# A nanobody against an alpha/beta fold hydrolase

The target, an alpha/beta fold hydrolase from Hyphomicrobiales: MMDKRTYVLVHGAWHGGWCWNRVADRLAAAGHRVFTPTQTGLGERKHLLSAAITPDTFIDDIVNVIDAEELDGVILVGHSFGGRSIAGVADRMPERLRRLVFLDAGLPESGKSNFEQLAPEVRDARIKAAQDFSGGLSMPPPKAAAFGVTDPADAAWLERRLTPHPFATYSLPLVLKNPIANGVPATYIRCVAPAYPNTAKSAEYAHSRADWQYLEIRTGHDAMVTAPAGLAEMLLAVG

The starting nanobody, numbered sequentially along its chain: EVQLVESGGGVVQPGGSLRLSCVASRIPFRLSAMAWYRQTPGNQRDWLATINNVGATKYADSVKGRFTVSRDNAKNTVYLQMNSLRPEDTALYYCRDLFNDYWGQGTLVTVSS

A model of the two together, with the target as the first chain:
């Protein structure tokens, strides 16, 4: 067994810490510490959903785990929208991090909202869905197929657990004081079977970064559900 | 222990060429981003070129067009091809594993007429 590592696994939109169960079990079996925090208003914390939840709320959720648990040398993994959260954490406390791992994630541009980085038709559809669903408080979860989860048992498992997502985390900007990753070694893992259009520009950007590690996994967007063994092996290798 | 071993340095006349090699051991080289730096006495190390695990490259303006970084994953080796060498290229040349922050011991390049 190599050095014991600490992993913090940050879920994306509509998900919760529960989405990591299969990956976390494998990392723990390999002898590592694993944390799977649920960001405010999601998953088992859905009772906290409110208009006050912002991108900074999500960053605080993760910073507070790292601080309260006194973690150091953290391998910080962000799936999809969770890429904004982990980028914000690295901006604030890079000295606590060993590595950033962006799993099929959107990469924030400082001063822009997530909506500003989506194709206009995707943005407009999400705004309309939020208005129709909740009067603008939250966005309803998509079907499992939107995440590349097509196995019926996995799709049912996923859809029982997805929860509405706080709208303001998409509509309000994220500001970074430093360049993305803030000197923390960064890995981008792209899901390619099928590719996820909403993060494709971020994946292409990461692919072009000579100082980032770029990896691909042959599965859909929710790799932690559809290819947990392969993803865990990749996370062990980069750790 | 991790080792990065540079070689290929030497004395060359202005306008000449050299090819530096850096052989890595005990790192997951196929996954690494590798970089070349150089240092003159009394100065900080200057970044020259980077190549990531999938072959994306970036160069410092001072060497762009003259230097080429490449890698051979089967040999765990990163190369720096240096053409049109100038006296100001005289320096100790280092390779670095950016992913794990390891450095080699350096290889000396002297460009003199």
């Amino acid at each position: 067994m190599m050095d014991k590592r600490t992993y913090v696994l940050v879920h994306g939109a509509w998900h919760g810490g529960w989405c990591w169960n299969r990956v976390a079990d494998r990392l723990a079996a390999a002898g590592h510490r694993v944390f799977t925090p649920t960001q405010t208003g999601l998953g088992e914390r859905k009772h906290l959903l409110s208009a006050a939840i912002t991108p900074d709320t999500f960053i605080d959720d993760i910073v507070n785990v790292i601080d309260a648990e006194e973690l150091d040398g953290v391998i910080l993994v962000g799936h999809s929208f969770g890429g904004r959260s982990i980028a914000g954490v690295a901006d604030r406390m890079p000295e606590r991090l060993r590595r950033l791992v962006f799993l099929d994630a959107g990469l924030p541009e400082s001063g822009k909202s997530n909506f500003e980085q989506l194709a206009p038709e995707v943005r407009d559809a999400r705004i309309k869905a939020a208005q129709d669903f909740s009067g603008g408080l939250s966005m309803p979860p998509p079907k499992a197929a939107a995440f590349g989860v097509t196995d019926p048992a996995d799709a049912a498992w996923l859809e029982r657990r997805l929860t509405p997502h706080p709208f303001a985390t998409y509509s309000l900007p994220l500001v970074l004081k430093n360049p993305i990753a803030n000197g923390v070694p960064a890995t981008y893992i792209r899901c390619v079977a099928p590719a996820y259009p909403n993060t494709a520009k971020s994946a292409e950007y990461a692919h072009s970064r000579a100082d980032w590690q770029y990896l691909e996994i042959r599965t859909g967007h929710d790799a932690m559900v559809t290819a947990p063994a392969g993803l865990a092996e990749m996370l062990l290798a980069v750790g | 222990e991790v080792q990065l071993v540079e070689s290929g340095g030497g004395v060359v006349q202005p306008g000449g060429s050299l090819r530096l090699s850096c052989v890595a051991s005990r790192i997951p080289f196929r996954l690494s981003a590798m970089a070349w730096y150089r240092q003159t006495p009394g100065n900080q190390r200057d970044w020259l070129a980077t190549i990531n695990n999938v072959g994306a490259t970036k160069y410092a303006d001072s060497v762009k067009g003259r230097f080429t970084v490449s890698r051979d994953n089967a040999k765990n080796t990163v190369y720096l091809q240096m053409n049109s060498l100038r006296p100001e290229d005289t320096a100790l040349y280092y390779c670095r594993d950016l992913f794990n922050d390891y450095w080699g011991q350096g290889t000396l390049v002297t460009v003199s007429s």

All structures and outcomes here were computed, and none has been confirmed by experiment.

## Around the target's Ala210

The first variant put valine in place of the binder's Ala33 in CDR1 and alanine in place of Thr50 in CDR2. It scored far above the starting design. Ala33 had only grazed the target's Ala210, whereas valine rested against Asp211 and Gln213. Alanine at 50 kept threonine's contact with Ala210 but let go of Asp211.

Elsewhere, the binder's Asn52 gained a hydrogen bond to the target's His207 backbone and Phe99 reached Trp212, while Asn100 lost its bond to the target's Arg99. The pair may have seated the binder more snugly, though neither mutation can take the credit alone. Both were kept.

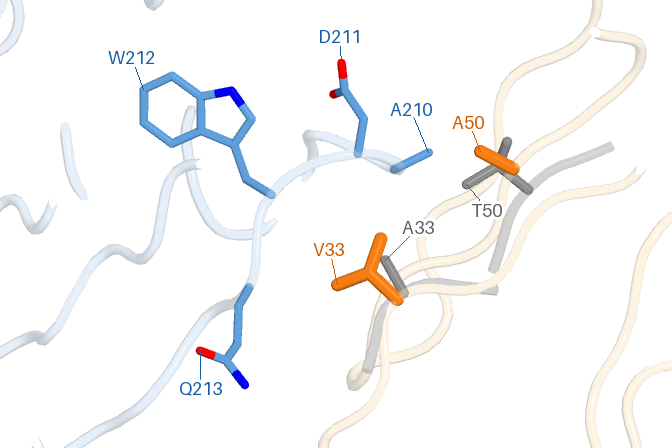
Valine in place of Ala33 and alanine in place of Thr50 near Ala210, Asp211 and Gln213, with old side chains gray, new ones orange and target residues blue. Only one of the repeated predictions is pictured each time, with dashes for its possible hydrogen bonds; the text follows the consensus of the predictions, so the two can differ.

Phenylalanine in place of Ala50, together with aspartate in place of Val54, scored far below the best design so far. No reliable binding arrangement was predicted. A large ring might crowd the target's Ala210, and a charge might sit poorly where valine had touched its His207 and Tyr214.

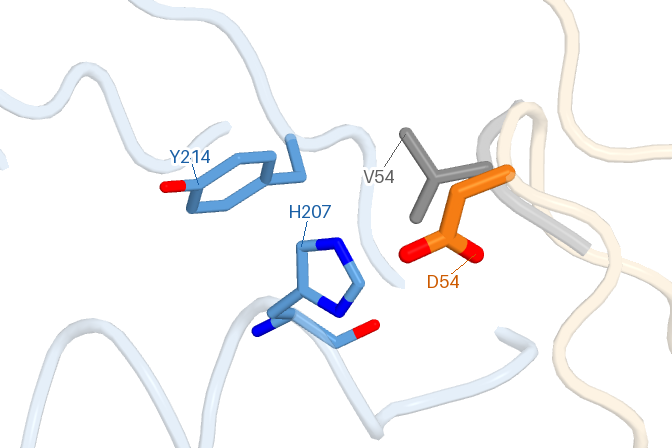
Aspartate in place of Val54, laid onto the earlier pose beside the target's His207 and Tyr214.

With glutamate in place of Asn52, the design fell far below the best so far and could not be placed with confidence. Asn52 had hydrogen-bonded to the target's backbone at His207, Arg209, Ala210 and Trp212. Asparagine's amide can donate hydrogen bonds to backbone oxygens, which the longer, negatively charged glutamate cannot, so the mutation probably dismantled this network.

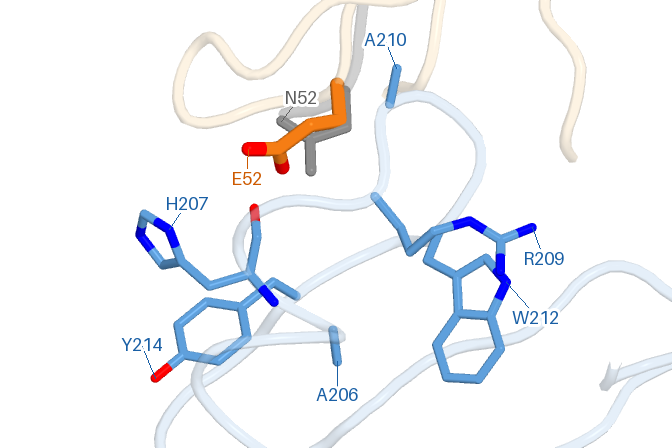
Glutamate in place of Asn52, laid onto the earlier pose among the target's His207, Arg209, Ala210 and Trp212.

## CDR2 beside His207 and Tyr214

Glutamine in place of Val54 scored below the best design so far. It still touched the target's His207 and Tyr214 and added a hydrogen bond to the Tyr214 backbone. However, the binder's Asn52 lost its bond to His207, Ala56 moved from Ser208 to Ala210, and Leu98 left Asp211. The extra bond apparently did not pay for disturbing the surrounding fit.

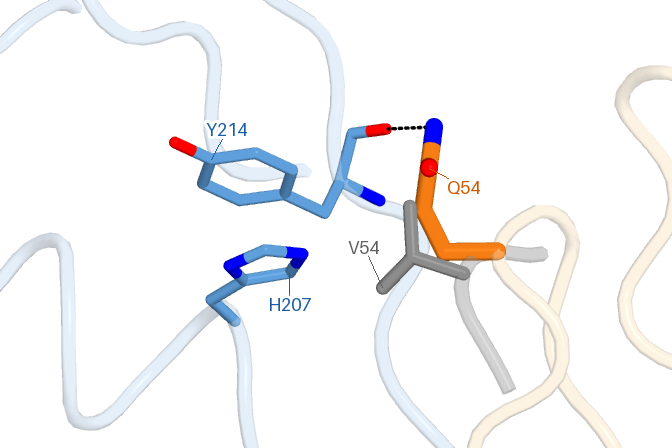
Glutamine in place of Val54, with the target's His207 and Tyr214.

Threonine in place of Ala50, combined with serine in place of Ala56, landed far below the best so far. The binder docked differently: Thr50 had no consistent partner, and Ser56 hydrogen-bonded to the target's His207 where alanine had rested on Ser208. Either added hydroxyl could have prompted the move.

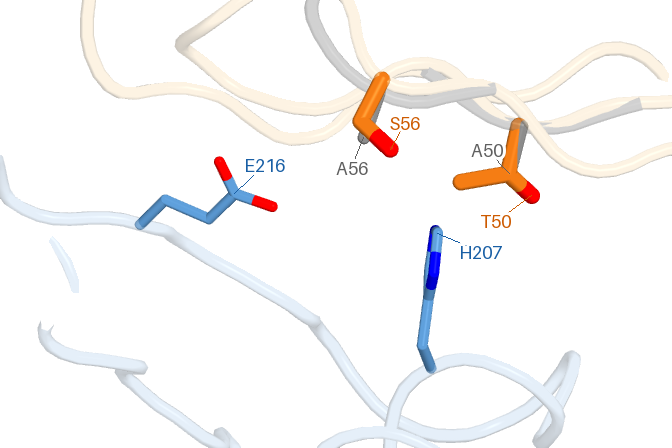
Serine in place of Ala56 and threonine in place of Ala50, with the old binder laid onto the new pose near the target's His207 and Glu216.

## The loops facing Gln213

Next came threonine in place of Val33 and arginine in place of Phe99 in CDR3, which scored far below the best design so far. The prediction gave no dependable complex. The binder's Phe99 had nestled among the target's Arg99, Pro185, Ala186, Trp212 and Gln213. Arginine would bring a positive charge near the target's own arginine, while threonine would make the contact with Asp211 and Gln213 more polar. Either could have been responsible.

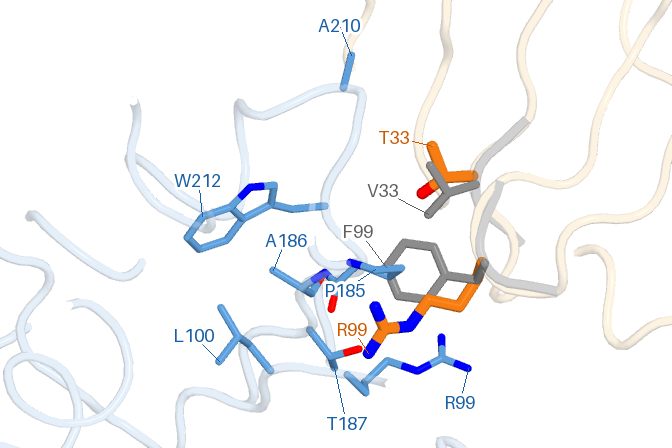
Arginine in place of Phe99 and threonine in place of Val33, laid onto the earlier pose near the target's Arg99, Pro185, Ala186 and Trp212.

A variant with isoleucine in place of Leu31 and lysine in place of Asn53 came in far below the best so far. Its position on the target was uncertain. Leu31 had bonded to the target's Gln213 through its backbone, which isoleucine could also do. Asn53 had touched Gln213 and bonded to the Tyr214 backbone, a job perhaps harder for a long lysine, but the mutations were not tested separately.

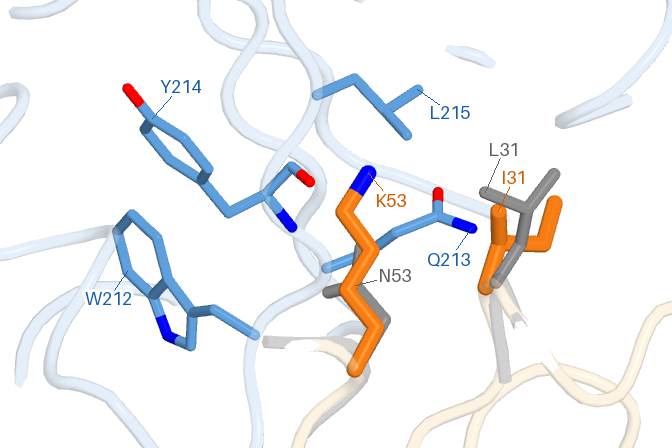
Lysine in place of Asn53 and isoleucine in place of Leu31, laid onto the earlier pose near the target's Gln213 and Tyr214.

## From Ser208 to Glu216

Aspartate in place of Ala56 scored far below the best design so far. Alanine had rested on the target's Ser208, whereas aspartate ended up near the similarly charged Glu216. The binder's Asn52 lost its bonds to His207 and Ala210, and Val54 lost touch with His207. Charge repulsion may have helped unsettle CDR2.

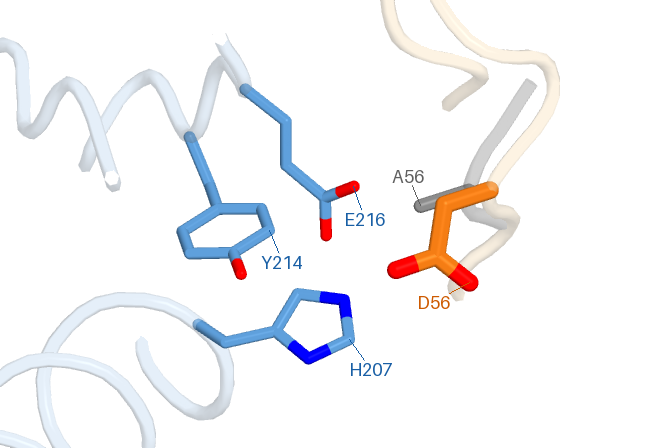
Aspartate in place of Ala56, with the old binder laid onto the new pose near the target's His207, Tyr214 and Glu216.

Serine in place of Val33 dropped the design far below the best so far. It kept the contact with the target's Asp211 and bonded to the Trp212 backbone, but no longer reached Gln213. The binder's Phe99 also slipped off Pro185. Valine's nonpolar bulk seems to be worth more here than a hydrogen bond.

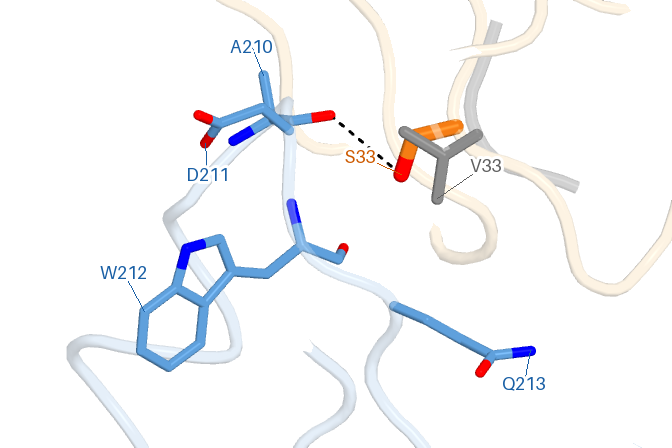
Serine in place of Val33, with the target's Asp211, Trp212 and Gln213.

Leucine in place of Lys58 scored far below the best design so far, leaving no convincing placement for the binder. Lysine had only brushed the target's Ala210, so the contacts do not explain the loss.

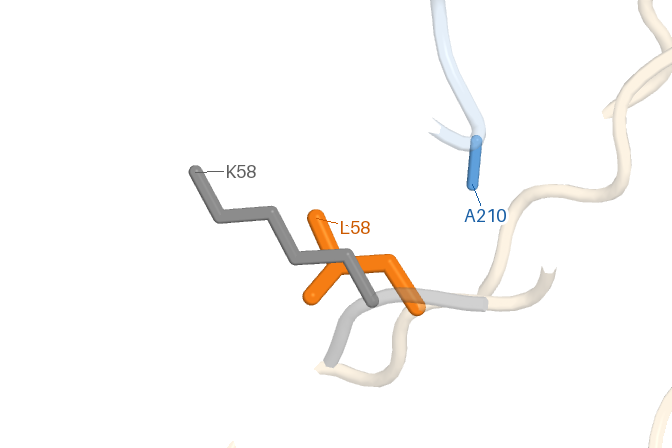
Leucine in place of Lys58, near the target's Ala210.

## CDR3 and its neighboring loops

Histidine in place of Phe99 scored above the best design so far and was carried forward. Its ring kept the contacts with the target's Pro185, Ala186, Trp212 and Gln213, and added hydrogen bonds to Arg99 and the Asp211 backbone. Histidine probably suits this partly polar site because it offers both a flat ring and nitrogens that can form such bonds.

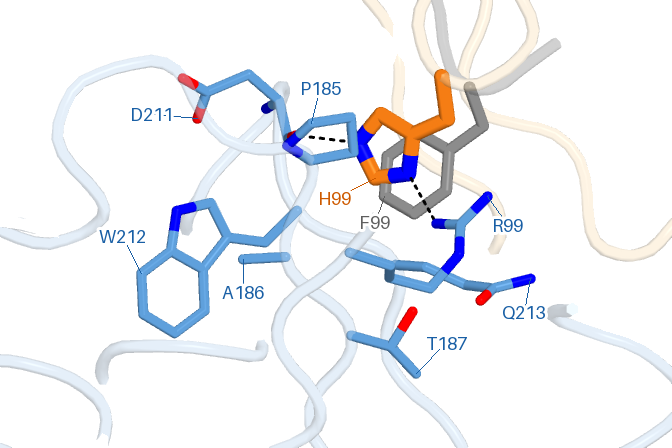
Histidine in place of Phe99, among the target's Arg99, Pro185, Ala186, Asp211, Trp212 and Gln213.

Pairing serine in place of Leu31 with leucine in place of Ile51 gave a result below the best so far. Position 31 kept its backbone bond to the target's Gln213, and position 51 still only skimmed Ala210. These unchanged contacts offer no explanation.

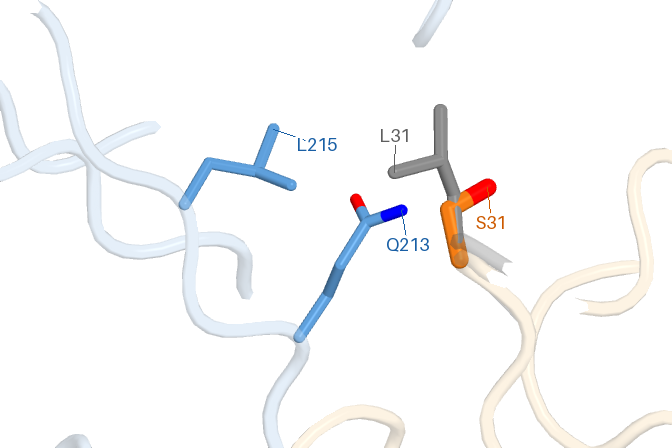
Serine in place of Leu31, near the target's Gln213 and Leu215.

On its own, leucine in place of Ile51 scored above the best design so far and was kept. Its contact with the target's Ala210 remained marginal, so the gain might come from how CDR2 is supported within the nanobody. This also points to Ser31 as the liability in the preceding pair.

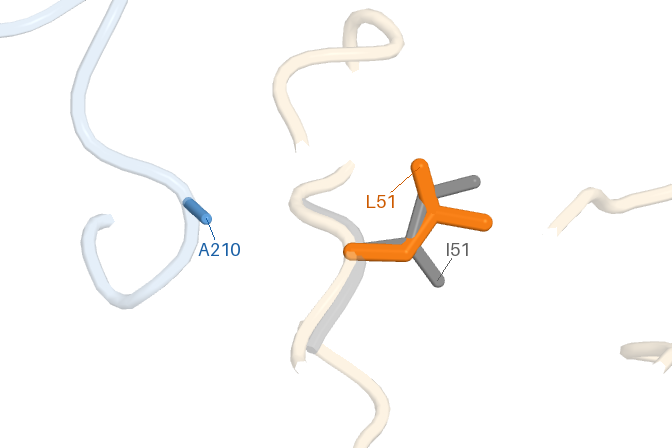
Leucine in place of Ile51, near the target's Ala210.

Phenylalanine in place of Ala56, with leucine in place of Asn100, scored below the best so far. The ring stayed on the target's Ser208, but the binder's Asn52 and Val54 both lost hold of His207. Asn100 had by now regained its hydrogen bond to the target's Arg99, which leucine gave up for a faint touch on Arg98. The binder's His99 left Ala186 and leaned on Arg99, and Leu31 reached Ala237. The lost bonds may have outweighed the new contacts.

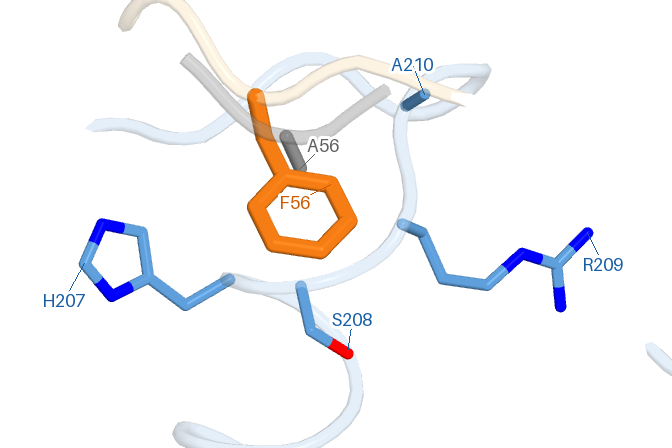
Phenylalanine in place of Ala56, beside the target's His207 and Ser208.

Glutamate in place of His99 sent the design far below the best so far. It touched only the target's Gln213, losing Pro185, Ala186, Trp212 and the Asp211 backbone bond. The binder's Asn100 also lost its bond to Arg99. Despite that nearby positive charge on the target, the site appears to prefer a ring to an acid.

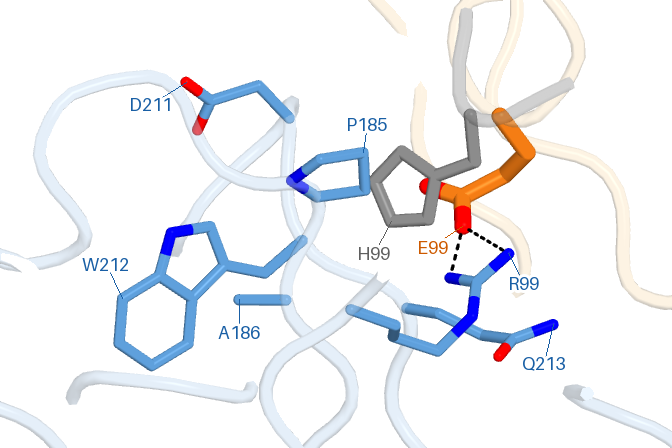
Glutamate in place of His99, with the target's Arg99, Pro185, Ala186, Asp211, Trp212 and Gln213.

## The whole interface

The best design overall carried Val33, Ala50, Leu51 and His99. It scored far above the start, with a confidently predicted interface.

Its sequence: EVQLVESGGGVVQPGGSLRLSCVASRIPFRLSVMAWYRQTPGNQRDWLAALNNVGATKYADSVKGRFTVSRDNAKNTVYLQMNSLRPEDTALYYCRDLHNDYWGQGTLVTVSS

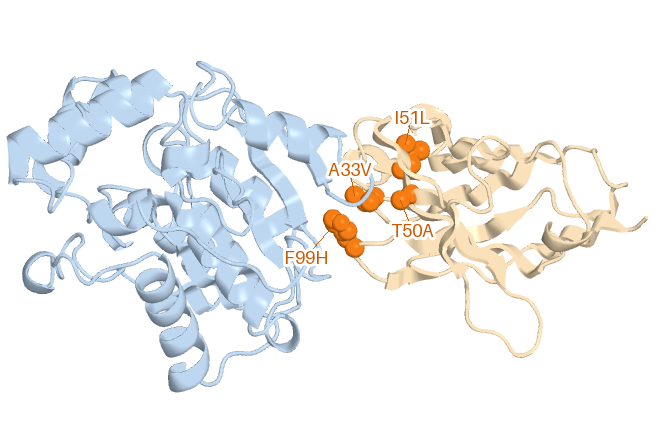
The final complex, with the target pale blue, the binder pale orange and the side chains that differ from the start as orange spheres.

The predictions favor a binder that closely follows the target from His207 to Tyr214. The binder's Asn52 supplies a short amide for the exposed backbone, supported by Asn53 at Tyr214 and the Leu31 backbone at Gln213. Compact nonpolar side chains complete the fit: Val33 against Asp211 and Gln213, Val54 against His207 and Tyr214 and, on less direct evidence, alanines at 50 and 56. In CDR3, the predictions favor a ring at 99, preferably histidine, beside the target's Pro185, Ala186 and Trp212, with Asn100 bonding to its Arg99.

They also favor leucine at binder positions 31 and 51 and lysine at 58, for reasons the contacts leave unclear. They argue against acids at 52, 56 and 99, and against trading the valines' close fit for an extra hydrogen bond.